Interviewer: The target is a response regulator from Burkholderia.

Target sequence: MATVKLPKTYLADTFLIVDDEPEHIDWLYNFILAKSIKIDIAHNVEEAINLAGESQYRAYIIDLNIPMGNWASNLFGVNDVYEKYKGFYVLKYIRSQGNLGKNVSAYSSHYNQQIIAETKQLYCGYSSKDKVQEFKREILNIISTPIGPHEILKSTMG

Starting binder: MDEEKILSIVKEVMKEYGLEEAFDHIVNGEDLTDEDGYEYNIKREEALNIILYPDYIVVVFNFNFRKLKFFVFIFDKDEDLLDSELVKL

Predicted structure:
């Protein structure tokens, strides 16, 4: 007997941001809010997965360095970078739910080849917390990219 | 939304791609074993997502978790199929 999962509703005007210390990136929130985009905030992997499982967000902006909360991984294909940068669990979950667009992006104060390789594997953007103007450009690119079902199917990711 | 109608259409399309058994496993809980005897256990709540857009209904099957392989279906609000595509990330 099949288990029924409730449909998700697309939140065309809302970003999901995941950060355990949101006070450190007030500029990001102010920048997004100035574009008339609402923000839902999760503080750990558990909260992020719960929110992303209930709704389809316009975009997903995920800090790589966040705690797990009370979530036990059941995802396949994870590697050692996930133990160090638990935000990858959120990115992997979001992609596993069929989020195929160019609206999923990671950010971190850390830069290394493991991070770059895994963000590429998941077809996610990456921004440095220290490079505010580059981070703003990523947000503007996400906002300017149409996100409809047909555009998603025509994206370079699928 | 009439999920039975939507899933019936999805099944017919997946059948044309040789994926009827994957559909029946995920949606109906039927046993699925590959030619090497491996028994699949793909959970519907992990593999099937329905997303309600203002003008569209999107159905996504994720049936190969390791490689993020999807069958995506786009329906209009009258529940008629507009497009489908087998997508790999």
């Amino acid at each position: 007997m099949a288990t029924v999962k409730l449909p998700k509703t697309y939140l065309a005007d809302t970003f999901l941001i995941v950060d355990d210390e949101p006070e450190h990136i007030d500029w990001l929130y102010n920048f997004i809010l100035a574009k008339s985009i609402k923000i839902d905030i999760a503080h750990n992997v558990e909260e992020a997965i719960n929110l992303a499982g209930e709704s389809q967000y316009r975009a997903y902006i995920i800090d790589l360095n966040i705690p797990m909360g009370n979530w036990a991984s059941n995802l396949f294909g994870v590697n050692d970078v996930y133990e160090k940068y638990k935000g990858f669990y959120v990115l992997k979950y979001i992609r596993s739910q069929g989020n195929l667009g160019k609206n999923v992006s990671a950010y971190s104060s850390h830069y290394n080849q493991q991070i770059i390789a895994e963000t590429k594997q998941l077809y996610c953007g990456y921004s440095s917390k220290d490079k505010v103007q580059e981070f703003k450009r990523e947000i503007l690119n996400i906002i300017s990219t149409p996100i409809g079902p047909h555009e998603i199917l025509k994206s370079t990711m699928g | 939304m009439d999920e039975e109608k939507i899933l019936s259409i999805v099944k017919e399309v997946m059948k044309e791609y040789g994926l009827e058994e994957a559909f029946d496993h995920i949606v109906n809980g039927e046993d699925l074993t590959d030619e090497d005897g491996y028994e699949y256990n793909i959970k519907r709540e992990e593999a099937l997502n329905i997303i309600l857009y203002p003008d569209y209904i999107v159905v996504v099957f994720n049936f190969n978790f390791r490689k993020l392989k999807f069958f995506v279906f786009i329906f209009d609000k009258d529940e008629d199929l507009l497009d489908s595509e087998l997508v790999k990330l």

Designer: Every structure and every effect on binding described here comes from computation, not from a laboratory measurement.

Interviewer: The first step is E46R+V87A. The binder's loop residue Glu46 hydrogen-bonds to the target's Asn74, and its strand residue Val87 touches the target's Leu100. Does the pair sacrifice binding strength?

Designer: No, predicted strength is preserved, and the starting design remains the running best. Arg46 lies against Asn74 and hydrogen-bonds to its backbone, while Ala87 loses Leu100. The binder's Tyr53 also leaves the target's Pro149. Gains and losses may cancel.

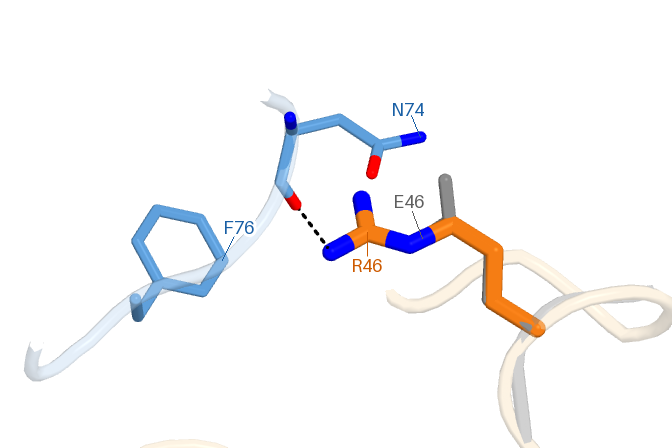
E46R near the target's Asn74 and Phe76, with the old side chain gray, the new one orange and target residues blue. The close-ups each come from a single predicted structure, whose polar contacts are dashed; the text counts only contacts that most of the models share.

Interviewer: In the binder's first strand, Ile51 touches the target's Gln56, and Tyr53 its Tyr10 and Pro149. Can you tell me whether I51L+Y53A improves affinity?

Designer: No, predicted affinity drops sharply, and the model cannot place the binder reliably. This strand pairs with the target's backbone at Lys8 and Tyr10. Losing an aromatic ring and a strand-favoring isoleucine could undermine that pairing, though I can't divide the blame.

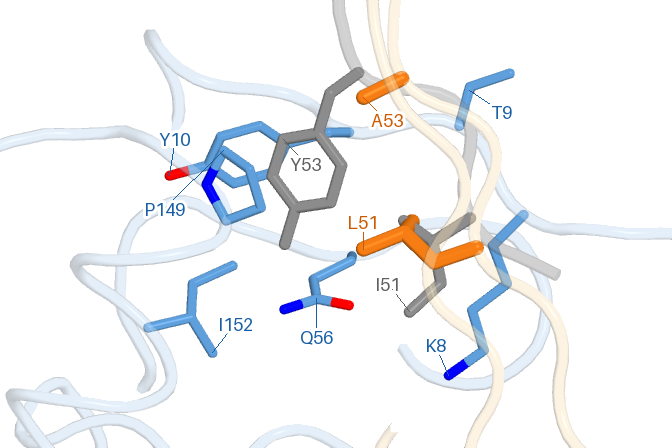
I51L+Y53A with the target's Lys8, Tyr10, Gln56 and Pro149.

Interviewer: The binder's loop residue Glu45 rests against the target's Lys5 and forms a backbone hydrogen bond with it. Would E45D make a stronger or weaker binder?

Designer: Neither; the prediction is comparable to before. Aspartate keeps the charge and both interactions with Lys5, so the extra length of glutamate seems unnecessary.

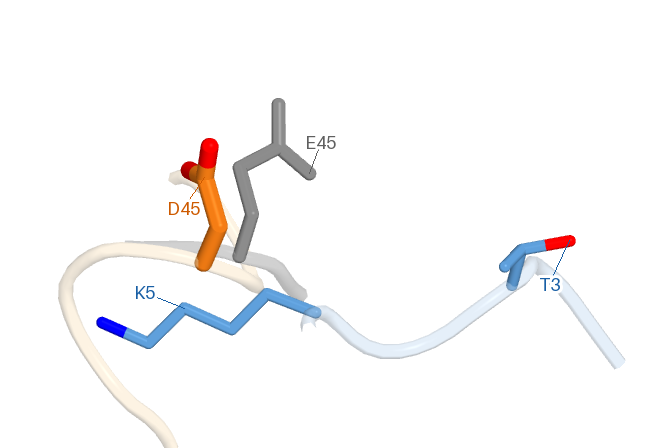
E45D beside the target's Thr3 and Lys5.

Interviewer: Phe70, in the binder's third strand, contacts the target's Ser96, Gly98 and Leu100. Would F70L likely compromise the hold?

Designer: Unlikely; the hold is predicted to tighten, and this becomes the running best. Leu70 keeps only Ser96, but the binder's Val60 now reaches the target's Gln97, and its Phe65 reaches Leu75. The binder's Glu46 and Leu68 give up the target's Asn74 and Arg95, respectively. I infer that a smaller hydrophobic side chain lets the surrounding surface settle better.

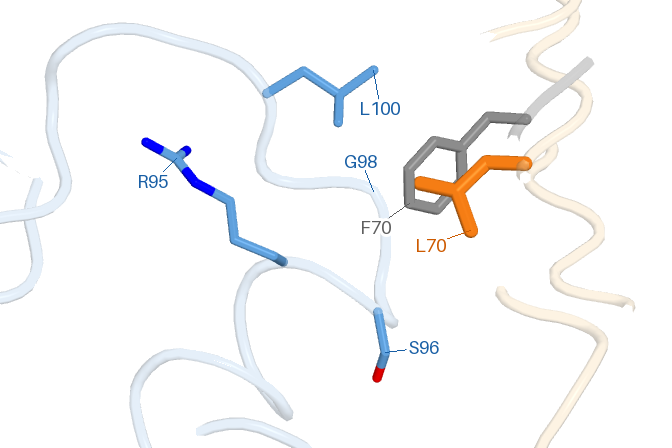
F70L among the target's Arg95, Ser96, Gly98 and Leu100.

Interviewer: Lys88, in the binder's fourth strand, has no lasting contact with the target. Judge K88E: does binding drop?

Designer: No, modelled binding holds steady. Glu88 only grazes the target's Met157, so its charge probably matters little. The edit is not kept.

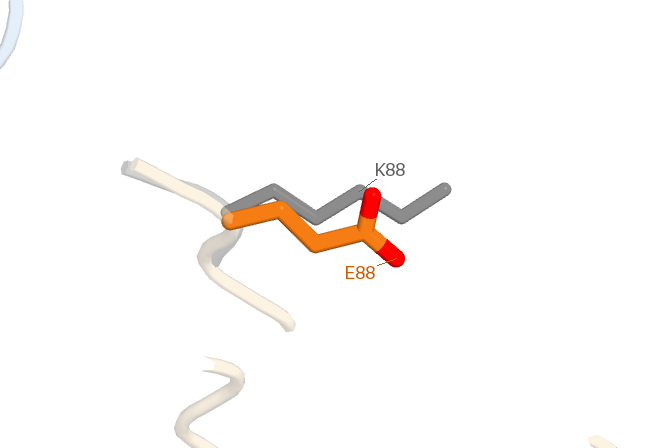
K88E, with no target residue close enough to be drawn.

Interviewer: Asp24, in the binder's second helix, also lacks a regular partner on the target. Claim: D24E binds better than the running best. Agree or disagree?

Designer: Disagree; it's predicted to be about equal. Glu24 keeps the charge and likewise stays off the interface.

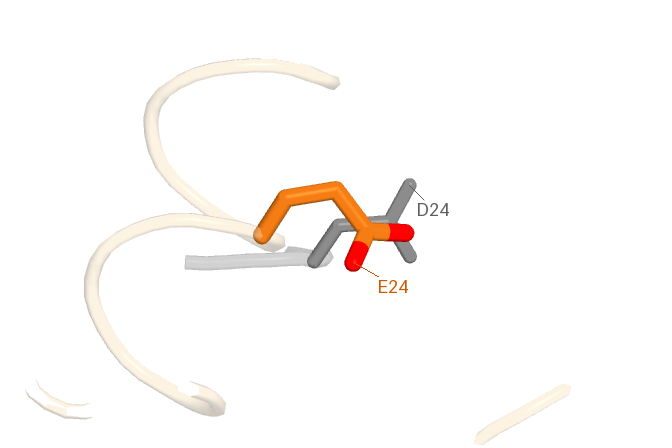
D24E, with no target residue near enough to show.

Interviewer: Y40E+K88E changes the binder's loop residue Tyr40 along with Lys88, neither of which keeps contact with the target. Does that sacrifice strength?

Designer: No, computed strength is preserved, and the running best stands. Glu40 brushes the target's Asn74 and Leu75, and Glu88 finds no partner. Such glancing contact apparently adds little.

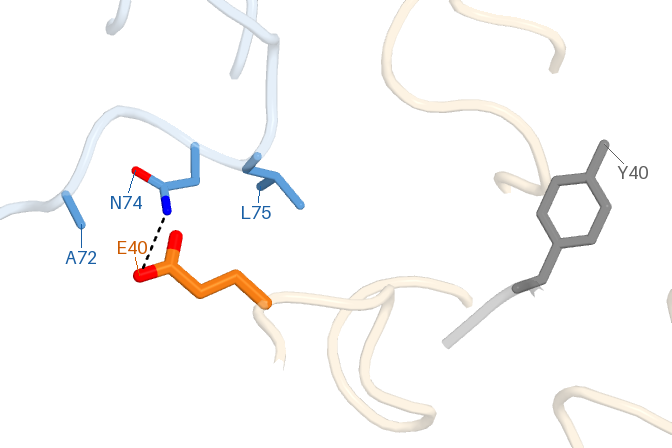
Y40E near the target's Ala72, Asn74 and Leu75, with the old binder laid onto the new pose.

Interviewer: Val60, in the binder's second strand, sits against the target's Gln97 and Gly98. Does V60L improve affinity?

Designer: No, expected affinity falls steeply. Leu60 retains only Gly98. The binder's Phe65 loses the target's Leu75 and Ser96, and its Leu68 loses Lys92. The space seems sized for valine, with a longer side chain prying neighboring contacts apart.

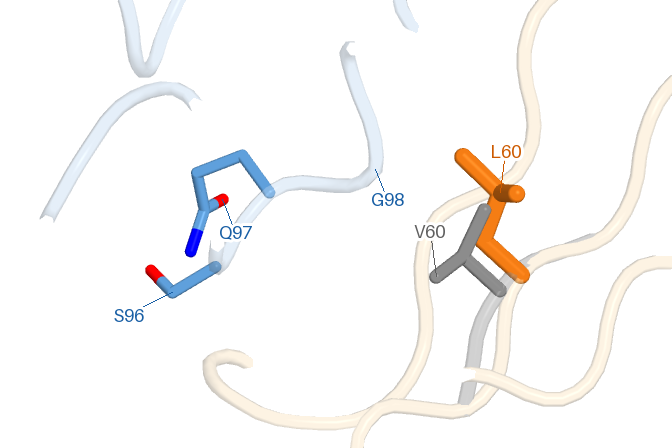
V60L against the target's Ser96, Gln97 and Gly98.

Interviewer: The binder's strand residue Tyr56 touches the target's Pro149, and its loop residue Phe65 touches Leu75, Phe76 and Ser96. Is Y56K+F65I stronger or weaker?

Designer: Much weaker, by prediction. Lys56 still meets Pro149, but Ile65 disengages and the binder shifts. Its Val72 loses the target's Leu153, and its Ile74 loses Pro149. The ring at 65 may be an anchor, although the lysine could share responsibility.

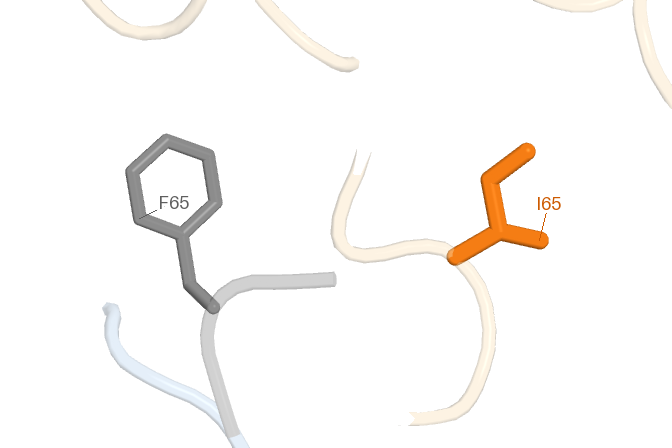
F65I, with the old binder laid onto the new pose and no target residue close enough to be drawn.

Interviewer: Leu89, at the end of the binder's fourth strand, contacts the target's Arg95, Leu100 and Tyr123. Would L89Y compromise the hold?

Designer: Yes, the model has it loosening. Tyr89 keeps Arg95 and Leu100 but trades Tyr123 for Thr156, and the binder's Phe65 leaves the target's Leu75 and Ser96. Tyrosine's length or polar tip may fit this largely hydrophobic patch poorly.

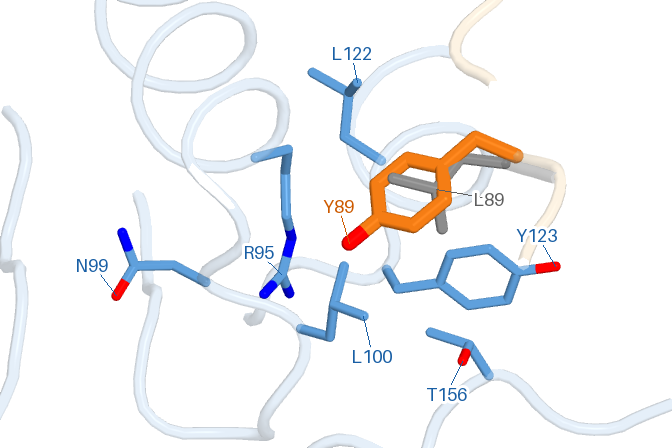
L89Y with the target's Arg95, Leu100, Tyr123 and Thr156.

Interviewer: Val72, in the binder's third strand, touches the target's Leu153. Judge V72M: does binding drop?

Designer: Yes, it drops in the prediction. Met72 keeps Leu153 and adds Gly98 and Leu100, yet the binder's Val60 loses the target's Gln97, and its Phe65 loses Ser96. The longer side chain probably gains its contacts at the expense of the overall fit.

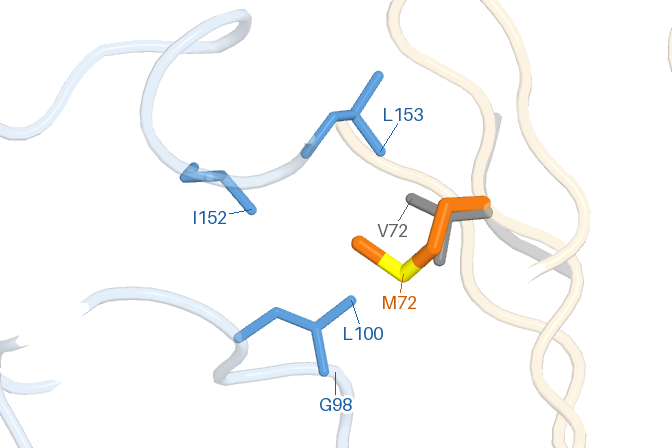
V72M near the target's Gly98, Leu100 and Leu153.

Interviewer: The binder's Phe65 lies against the target's Leu75, Phe76 and Ser96. Its loop neighbor Arg66 touches the target's Gly77 and has a backbone hydrogen bond with Lys92. Claim: F65L+R66K beats the running best. Agree?

Designer: Disagree; it's predicted to bind worse. Leu65 retains only Leu75, and Lys66 merely skims Phe76, Gly77 and Lys92, without the hydrogen bond. Both replacements for Phe65 cover less of the target, suggesting the ring matters, but neither comes as a lone edit.

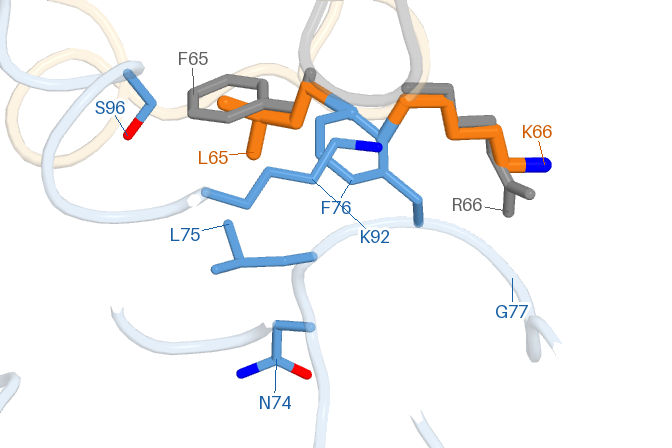
F65L+R66K beside the target's Leu75, Phe76, Gly77, Lys92 and Ser96.

Interviewer: Back in the binder's first strand, Ile51 contacts the target's Gln56. Does I51F alone sacrifice strength?

Designer: Yes, a great deal of predicted strength is lost, and no dependable binding arrangement emerges. With no contacts to read, I can only infer that the paired strand prefers isoleucine's compact shape, branched near the backbone. That also fits the variant with leucine here.

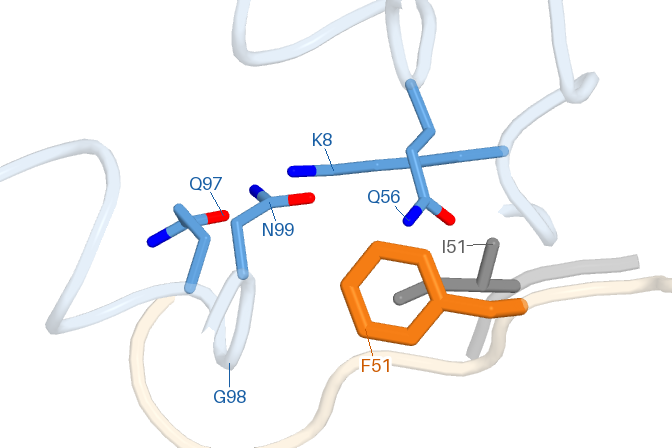
I51F near the target's Lys8, Gln56, Gln97 and Gly98.

Interviewer: Consider the binder's Leu89 again, against the target's Arg95, Leu100 and Tyr123. Does L89F improve affinity?

Designer: No, computed affinity is steady, so leucine stays. Phe89 keeps those partners and adds Leu122, while the binder's Phe65 loses the target's Ser96. Since a ring is tolerated, tyrosine's hydroxyl is the likely reason it fares worse.

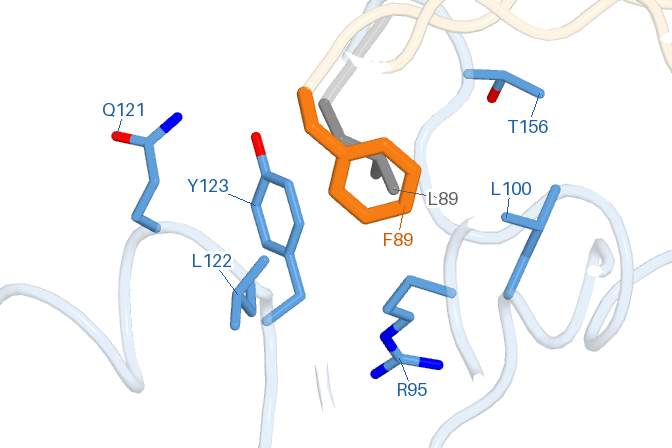
L89F with the target's Arg95, Leu100, Leu122 and Tyr123.

Interviewer: On the binder's strands, Asn49 touches the target's Gln97 and hydrogen-bonds to its backbone, while Asn62 bonds to the backbone of Ser96. Is N49G+N62I stronger or weaker?

Designer: Far weaker in the model, which finds no trustworthy placement. Neither new residue can make a side-chain hydrogen bond, so the target's backbone may be left unsatisfied. Glycine could also loosen the strand. Either edit, or both, could be responsible.

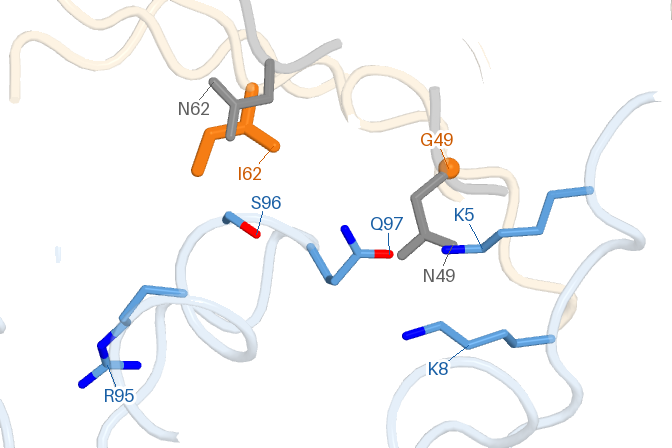
N49G+N62I near the target's Lys5, Ser96 and Gln97, with the variant laid onto the earlier design's pose.

Interviewer: Val10, in the binder's first helix, sits off the interface, and its Glu46 now touches the target's Leu75. Would V10A+E46I compromise the hold?

Designer: Unlikely; the predicted hold tightens greatly, making this the running best, with F70L carried along. Ile46 nestles against the target's Phe76 and Tyr93 and forms a backbone hydrogen bond with Gln97. Ala10 stays away from the target. That aromatic patch plausibly suits a hydrophobic residue better than charged glutamate or arginine, but an indirect contribution from V10A remains possible.

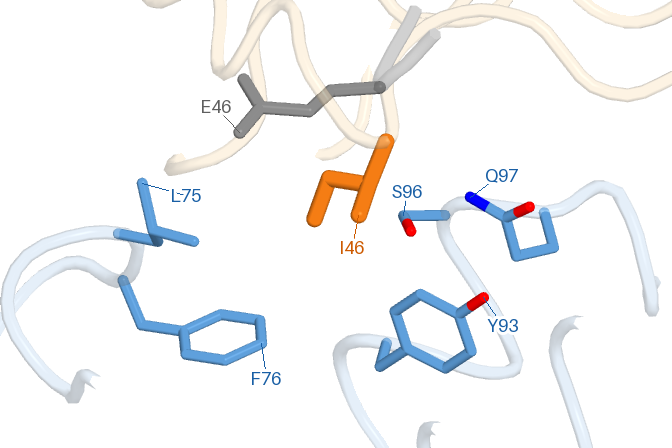
E46I among the target's Leu75, Phe76, Tyr93 and Gln97.

Interviewer: The binder's loop residue Lys67 makes no sustained contact with the target. Judge K67H: does binding drop?

Designer: Yes, modelled binding drops. His67 doesn't engage the target either, so the contacts don't explain it.

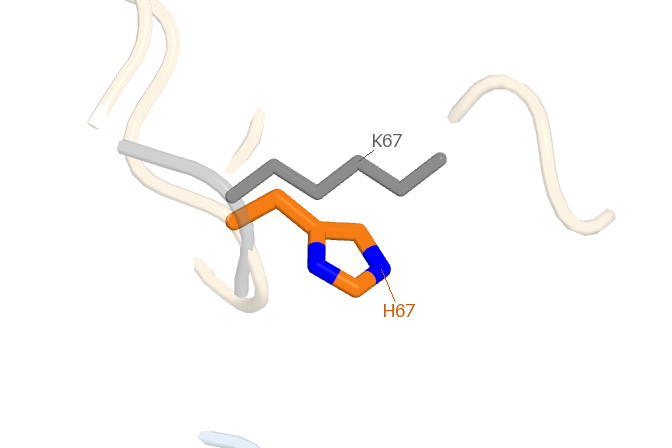
K67H, with no target residue within drawing range.

Interviewer: Glu85, in the binder's fourth strand, touches the target's Met157. Claim: E85F binds better than the running best. Agree or disagree?

Designer: Disagree; it's predicted to bind far worse. Phe85 meets Ile152 and Lys154 instead, and the binder's Val72 loses the target's Leu153, though its Tyr53 picks up Gly148. The bulky ring probably disturbs how the sheet meets that target helix.

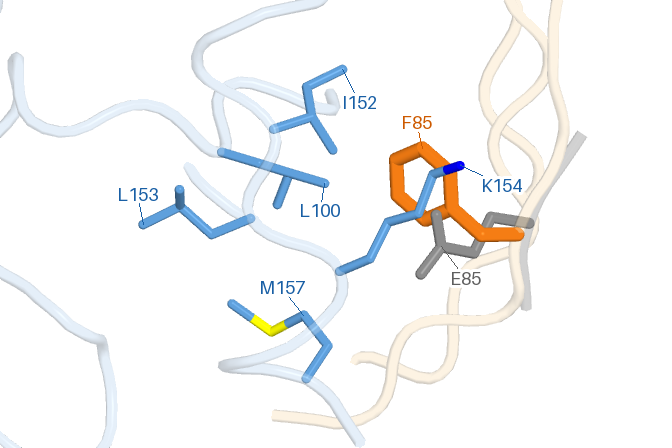
E85F beside the target's Ile152, Leu153, Lys154 and Met157.

Interviewer: Which design is best overall?

Designer: The one carrying V10A+E46I+F70L. It is predicted to bind far better than the start, with a confidently modelled interface.

Final binder: MDEEKILSIAKEVMKEYGLEEAFDHIVNGEDLTDEDGYEYNIKREIALNIILYPDYIVVVFNFNFRKLKLFVFIFDKDEDLLDSELVKL

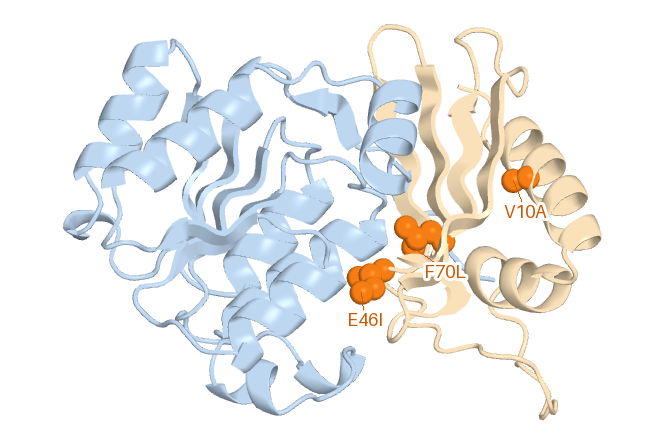
The whole final complex, with the target pale blue, the binder pale orange and the side chains that differ from the start as orange spheres.

Interviewer: What does this target want from a binder?

Designer: The predictions favor a strand whose Ile50 and Leu52 pair with the target's backbone at Lys8 and Tyr10, with isoleucine at binder position 51 and probably an aromatic at 53. They favor keeping the binder's Asn49 and Asn62 as polar partners for the backbone around the target's Ser96 and Gln97. The target's Phe76 region appears to suit a hydrophobic residue at binder position 46 and a phenyl ring at 65, though the evidence for 46, 49, 53, 62 and 65 comes from paired edits.

Across the binder's sheet, they favor modest hydrophobic side chains: Val60 against the target's Gln97 and Gly98, Leu70 against Ser96, and Val72 and Ile74 against Leu153. Binder position 89 accepts leucine or phenylalanine against the target's Leu100 and Tyr123.

They argue against extra bulk at binder positions 51, 60, 72 and 85, tyrosine at 89 and histidine at 67. Above all, they disfavor side chains that add contacts of their own while unseating their neighbors.